Substitutions in a minibinder against a Mannheimia OB-fold protein

The target is an OB-fold protein from Mannheimia sp. HC-2023: MKKIILSSLVLFTSLAHAGQDAKTAWQTLQNQSANMQKVQISGVVANTEISKCLTPVIYLSDSANGKRYIACVLPRTQSWSLDSYQKGQSLNVSGDYYGFLGGAVVLKNCQVKN

The starting binder has 81 residues: NAKEKAEKELYEALESGAEAIEKGKASPDSIFIQIIYFADDLGIDRKSTKRVVEEYARDYRKEHKNPKVEELFALLLKELN

The two are predicted to dock like this:
Amino acid sequence: MKKIILSSLVLFTSLAHAGQDAKTAWQTLQNQSANMQKVQISGVVANTEISKCLTPVIYLSDSANGKRYIACVLPRTQSWSLDSYQKGQSLNVSGDYYGFLGGAVVLKNCQVKN
Amino acid sequence: NAKEKAEKELYEALESGAEAIEKGKASPDSIFIQIIYFADDLGIDRKSTKRVVEEYARDYRKEHKNPKVEELFALLLKELN
Repeated sequence: MKKIILSSLVLFTSLAHAGQDAKTAWQTLQNQSANMQKVQISGVVANTEISKCLTPVIYLSDSANGKRYIACVLPRTQSWSLDSYQKGQSLNVSGDYYGFLGGAVVLKNCQVKN
Repeated sequence: NAKEKAEKELYEALESGAEAIEKGKASPDSIFIQIIYFADDLGIDRKSTKRVVEEYARDYRKEHKNPKVEELFALLLKELN
């Protein structure tokens, strides 16, 4: 029995310039099993939370005062960079879909692209 | 020994999270996400995570009383059940 090489048919290169908006990604991903698939999401910073003993998180929404649709979890080594992001700022982020937790789509190893 | 170190780190993360909630710097929902993520990142199984949360909650209640931190404990224990 031979394995089929399906990965060669995946066309990821066409997605480099556009992230899915945070609300649409939230609606779509919450119904999928977390599989660490790489996603790119556009959204507005609703909050940044800094805990020196915890992982830094940027919350993205469709507006500054919107629901926290996306939890962009940065590497711990980047906790200093949270000062660079302000409520209301538009960001494009990339990360691995870790899971749906606390009503939010959580991205692991999240990176700000813009 | 590695397990004991990881559980101590989780305990310390709970302390930091509770303090952030008490100071109004973070919400219980946000700290909940961070604790579950951190416990998993440390490789701590769900039973052990639950035990550490229960231990911290007992210790917290000896010296502190904060409804928002109790919300954190409720969220964590519901998830870890």

The binder lays its second helix across target strands carrying V57, Y59, V73, Y98 and L101, beside loop residue L54. The target's charged E49, R68, R76 and K108 also line the site. All structures and binding effects here are computed, not measured, and may be mistaken. Each mutant is made from the running best and compared with it.

What happens with I36M and Y37V? Binder I36 touches target L101, while Y37 lies against target V73, Y98 and K108.

This mutant ranks far higher and becomes the running best. M36 keeps L101 and makes a backbone hydrogen bond to Y98, and V37 retains Y98 and K108. Binder D40 loses its hydrogen bond to Y98, but it and D41 gain salt bridges to K108, and binder I33 reaches target V106. Removing the bulky tyrosine may let the helix settle closer, though neither substitution is isolated.

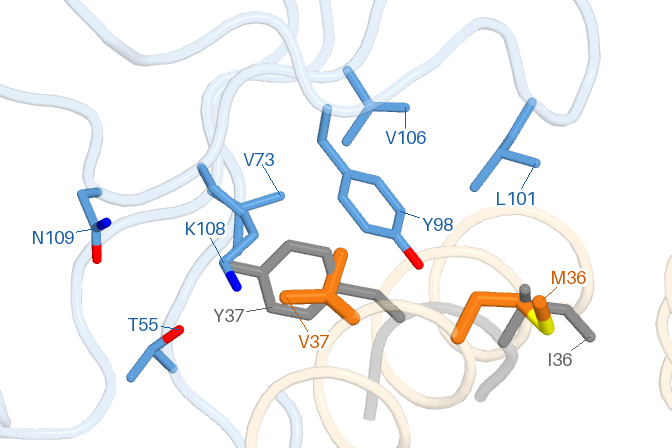
Y37V and I36M near target Y98, L101 and K108, with old side chains gray, new ones orange and target residues blue. In every panel, a dashed line is a polar contact in that particular model; a bond that most other predictions lack is treated as absent in the text.

How does S30Y fare, given that the serine hydrogen-bonds to target E49 and Y59?

It ranks lower. The tyrosine bonds to the target backbone at E49, S51 and T55 but leaves Y59, and binder F38 loses target L54. Accommodating the ring may shift the helix.

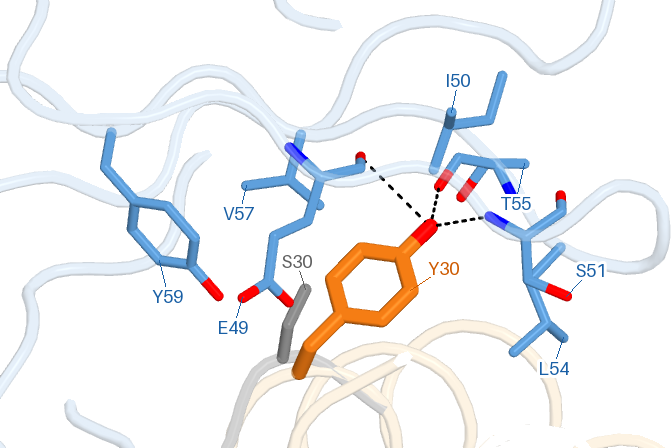
S30Y near target E49, S51, T55 and Y59.

What if S30L replaces that serine while E79Q alters a contact with target L101?

The pair is computed to be unfavorable. L30 rests on target V57 and Y59, and Q79 keeps L101. The new packing may not repay the lost hydrogen bonds here.

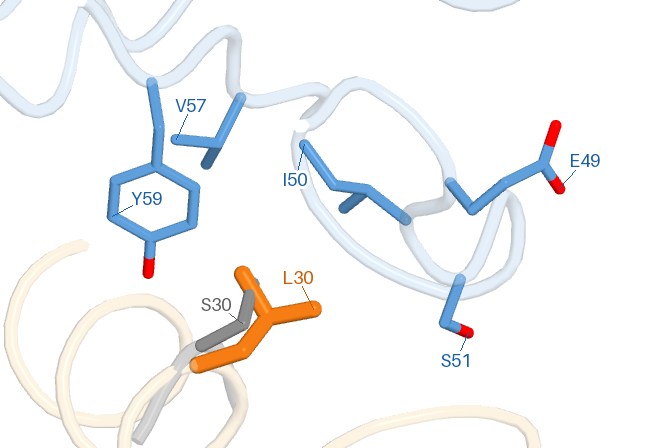
S30L near target V57 and Y59.

Binder I31 grazes target S51, and Q34 touches target L54 and V57. What do I31L and Q34N do?

They are predicted to be deleterious. Both new residues touch L54, and N34 bonds to the backbone of target T55 but misses V57, perhaps for lack of reach. Binder S30 gains a hydrogen bond to target R68 but loses packing against target Y59.

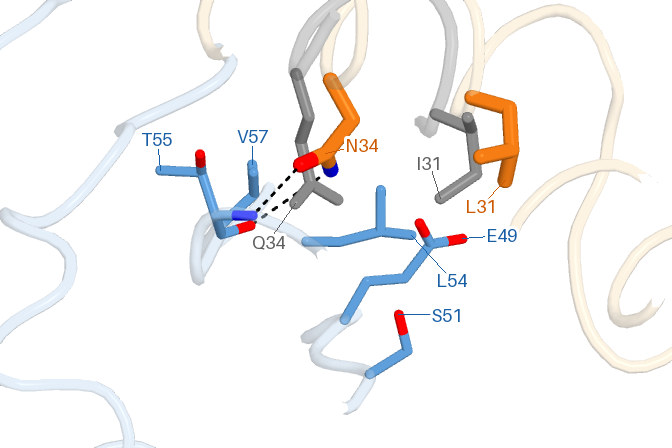
Q34N and I31L near target L54, T55 and V57.

What follows from S30I and D41V, where the serine bonds to target E49 and Y59 and the aspartate pairs with target K108?

The mutant ranks far lower and cannot be placed reliably on the target. Losing polar anchors at both ends of the helix is a plausible cause.

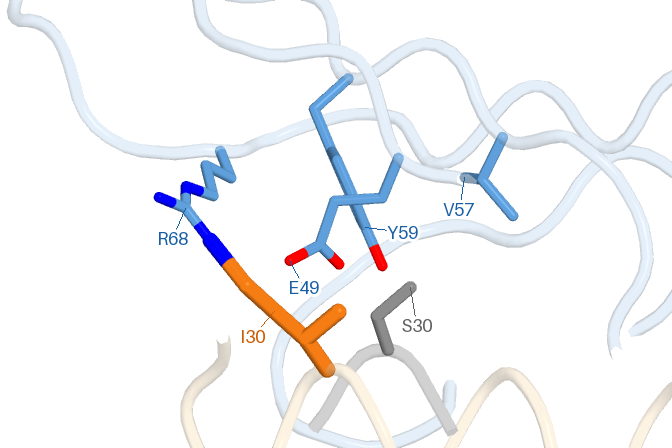
S30I near target E49 and Y59.

Binder V37 meets target Y98 and K108, and F38 meets target L54 and R76. How do V37Q and F38E compare?

They are computed to be strongly unfavorable, leaving the binding geometry uncertain. Polar groups probably suit these packed positions poorly.

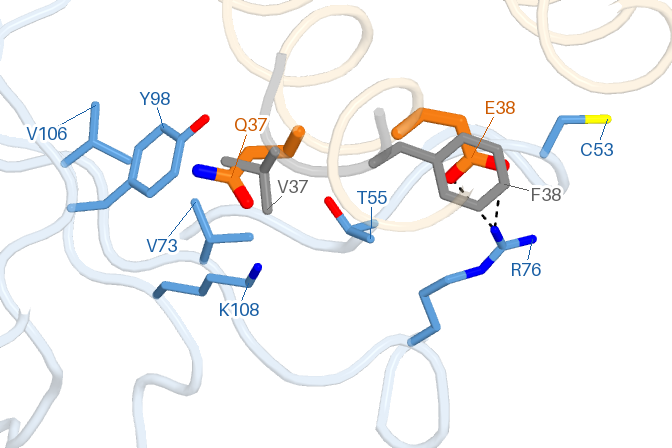
V37Q and F38E near target R76, Y98 and K108.

What about Q34A with D40G? The glutamine contacts target L54 and V57, and the aspartate contacts target Y98 and K108.

The prediction is strongly deleterious, with no dependable model of the complex. Both substitutions strip away contacting atoms, and glycine may also loosen the helix.

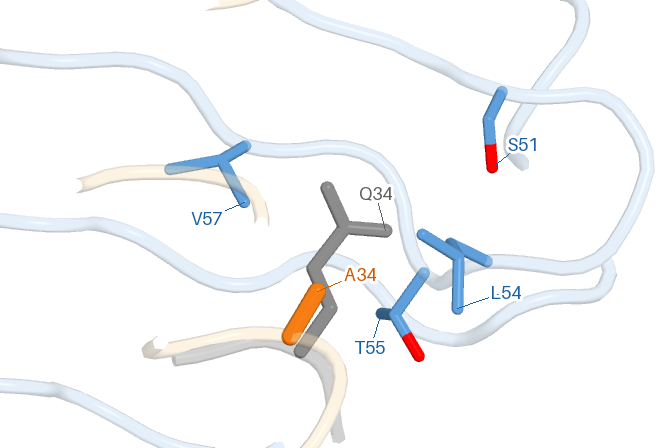
Q34A near target L54 and V57.

Binder S27 and S30 both hydrogen-bond to target E49, and S30 also to target Y59. Where do S27K and S30W rank?

Together they rank lower. K27 finds no lasting partner, while W30 leans on target E49 and R68. The lost hydrogen bonds probably outweigh that packing.

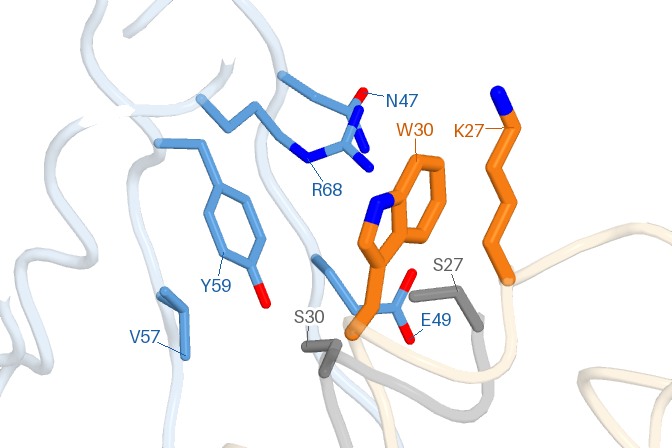
S30W and S27K near target E49 and R68.

How do S16W and D40L fare? The serine touches target C53, while the aspartate lies on target Y98 and pairs with target K108.

This mutant ranks far lower, and its placement is unresolved. Crowding by tryptophan, loss of the salt bridge, or both could be responsible.

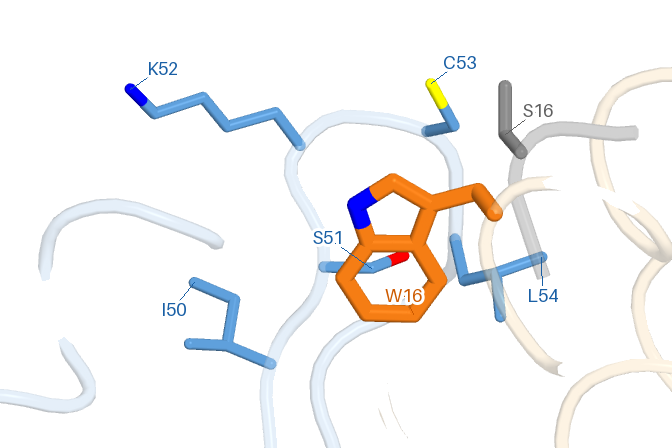
S16W near target C53 and L54.

Binder E19 skims target K52, and D41 forms a salt bridge with target K108. What comes of E19D and D41Q?

They are predicted to be neutral and are not kept. D19 has no stable contact, and Q41 only brushes K108 and its surroundings. This bridge seems dispensable, perhaps because binder D40 still pairs with the lysine.

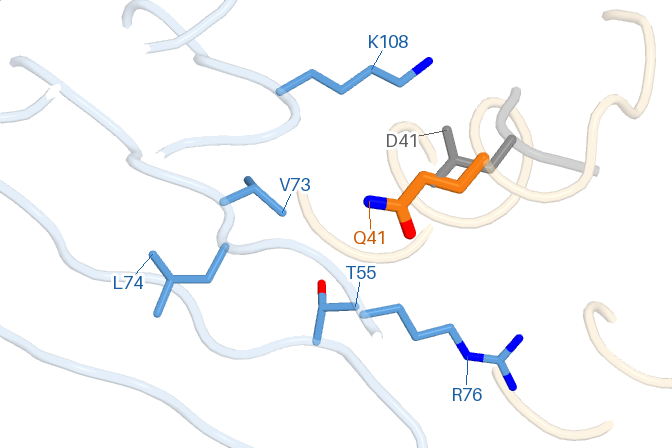
D41Q near target R76 and K108.

What if V37I replaces the valine on target Y98 and K108, and F38Q the ring on target L54 and R76?

The combination is computed to be unfavorable. I37 trades K108 for target V73, and Q38 scarcely reaches L54 or R76. Lost aromatic packing is a likely cost, though isoleucine may contribute.

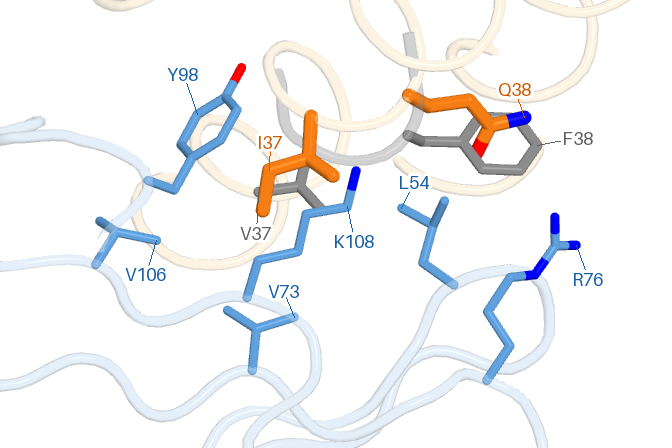
V37I and F38Q near target L54, V73, R76 and Y98.

What does S30L do alone, replacing the serine bonded to target E49 and Y59?

It ranks lower. Leucine touches target E49, Y59 and R68 without the hydrogen bonds, and binder F38 loses target L54. In this background the exchange appears not to pay.

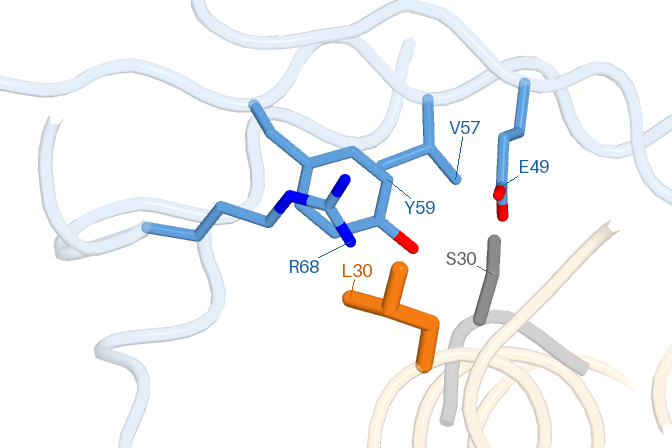
S30L near target E49, Y59 and R68.

How about S30E at that same serine, with I33L at a contact with target V106?

A strongly deleterious effect is predicted, and no trustworthy arrangement emerges. Glutamate may repel target E49, and leucine's different branching may fit poorly.

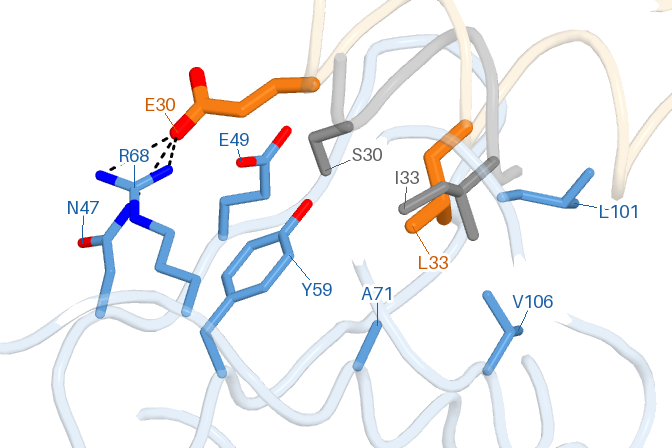
S30E and I33L near target E49, Y59 and V106.

Binder F32 lies against target L101 and G102. What is the effect of F32L?

It is predicted to be beneficial and joins the running best. L32 only grazes G102, but binder D29 now packs there. The smaller side chain may let the start of the helix approach more closely.

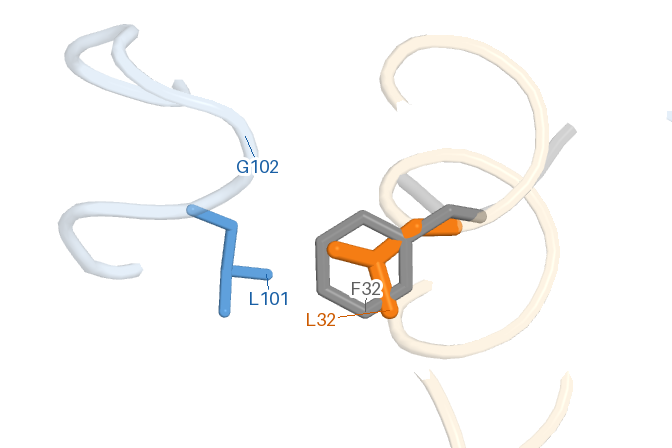
F32L near target L101 and G102.

Neither binder Y11 nor E15 contacts the target consistently. What do Y11R and E15K change?

The ranking is about level, and the running best stands. The new residues also lack steady contacts, which probably explains why the added positive charge matters little.

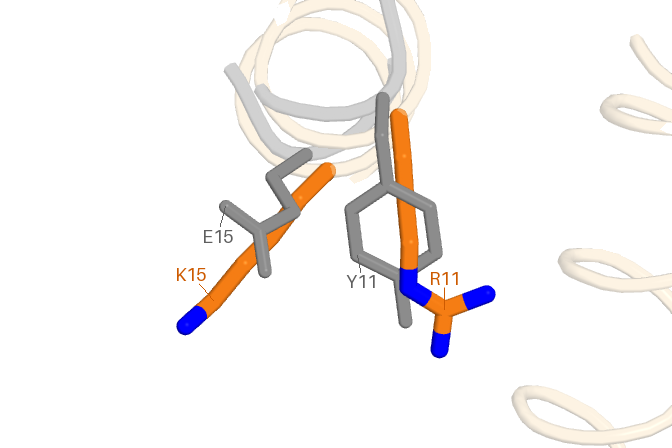
Y11R and E15K, with no target residue close enough to draw.

Binder I33 sits among target A71, L101 and V106, and E79 touches L101. How do I33F and E79A fare?

They rank far lower. F33 adds target Y59 and binder M36 adds packing on target Y98, but A79 nearly loses L101, and binder S30 no longer bonds to Y59. The ring may crowd the site, although its effect cannot be separated from the truncation.

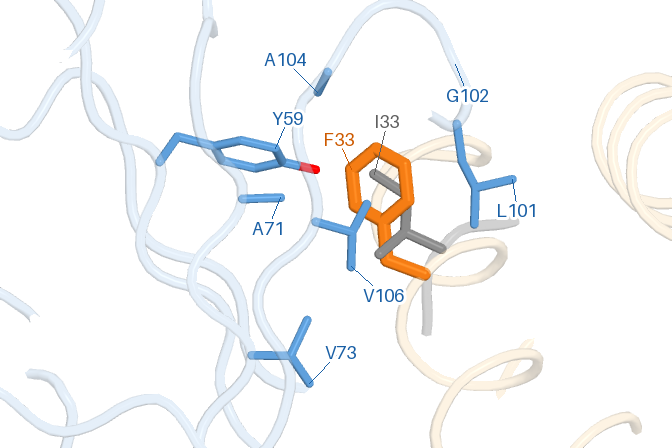
I33F near target Y59, A71, L101 and V106.

What results from E9N with S30L? The glutamate has no regular target partner, and the serine still bonds to target E49 and Y59.

The pair is computed to be favorable and is carried forward. L30 packs against target E49, V57 and Y59, binder Q34 bonds to the backbone of target T55, and binder F38 loses target L54. N9 makes no steady contact. Since S30L alone ranks lower before F32L is present, the gain may depend on L32, N9 or both; the contacts do not settle it.

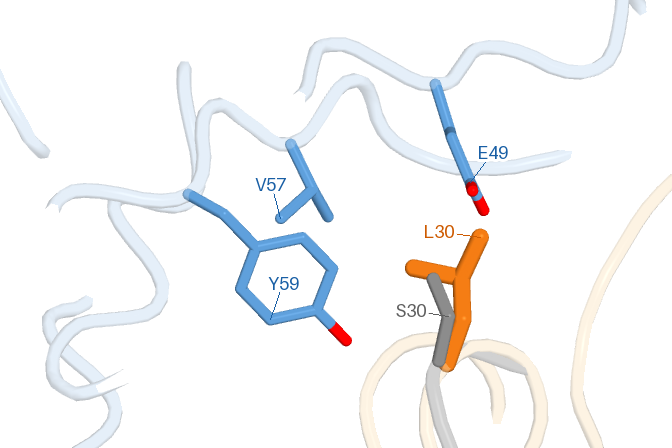
S30L near target E49, V57 and Y59.

The overall best carries E9N, S30L, F32L, I36M and Y37V, has a confidently predicted interface and ranks far higher than the start: NAKEKAEKNLYEALESGAEAIEKGKASPDLILIQIMVFADDLGIDRKSTKRVVEEYARDYRKEHKNPKVEELFALLLKELN

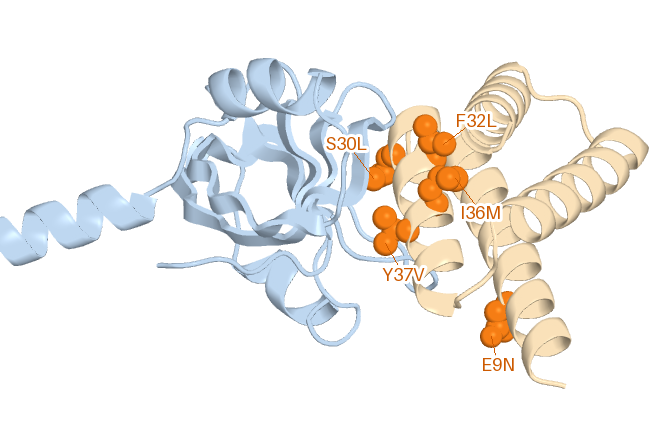
The final complex, with the target pale blue, the binder pale orange and substituted side chains as orange spheres.

The predictions favor a binder helix with moderately sized hydrophobic side chains: I33 against target L101 and V106, M36 against target L101, and V37 against target V73, Y98 and K108, with leucine preferred to phenylalanine at binder position 32. They favor keeping Q34 by target L54 and T55, F38 on target R76, E79 on target L101, and acidic D40 paired with target K108, though this evidence comes from paired substitutions. The charge on binder D41 appears optional.

Binder position 30 suits serine or, depending on the surrounding sequence, leucine. The predictions argue against aromatic rings there, and against combinations that enlarge position 33, make 37 or 38 polar, or remove the acid at 40.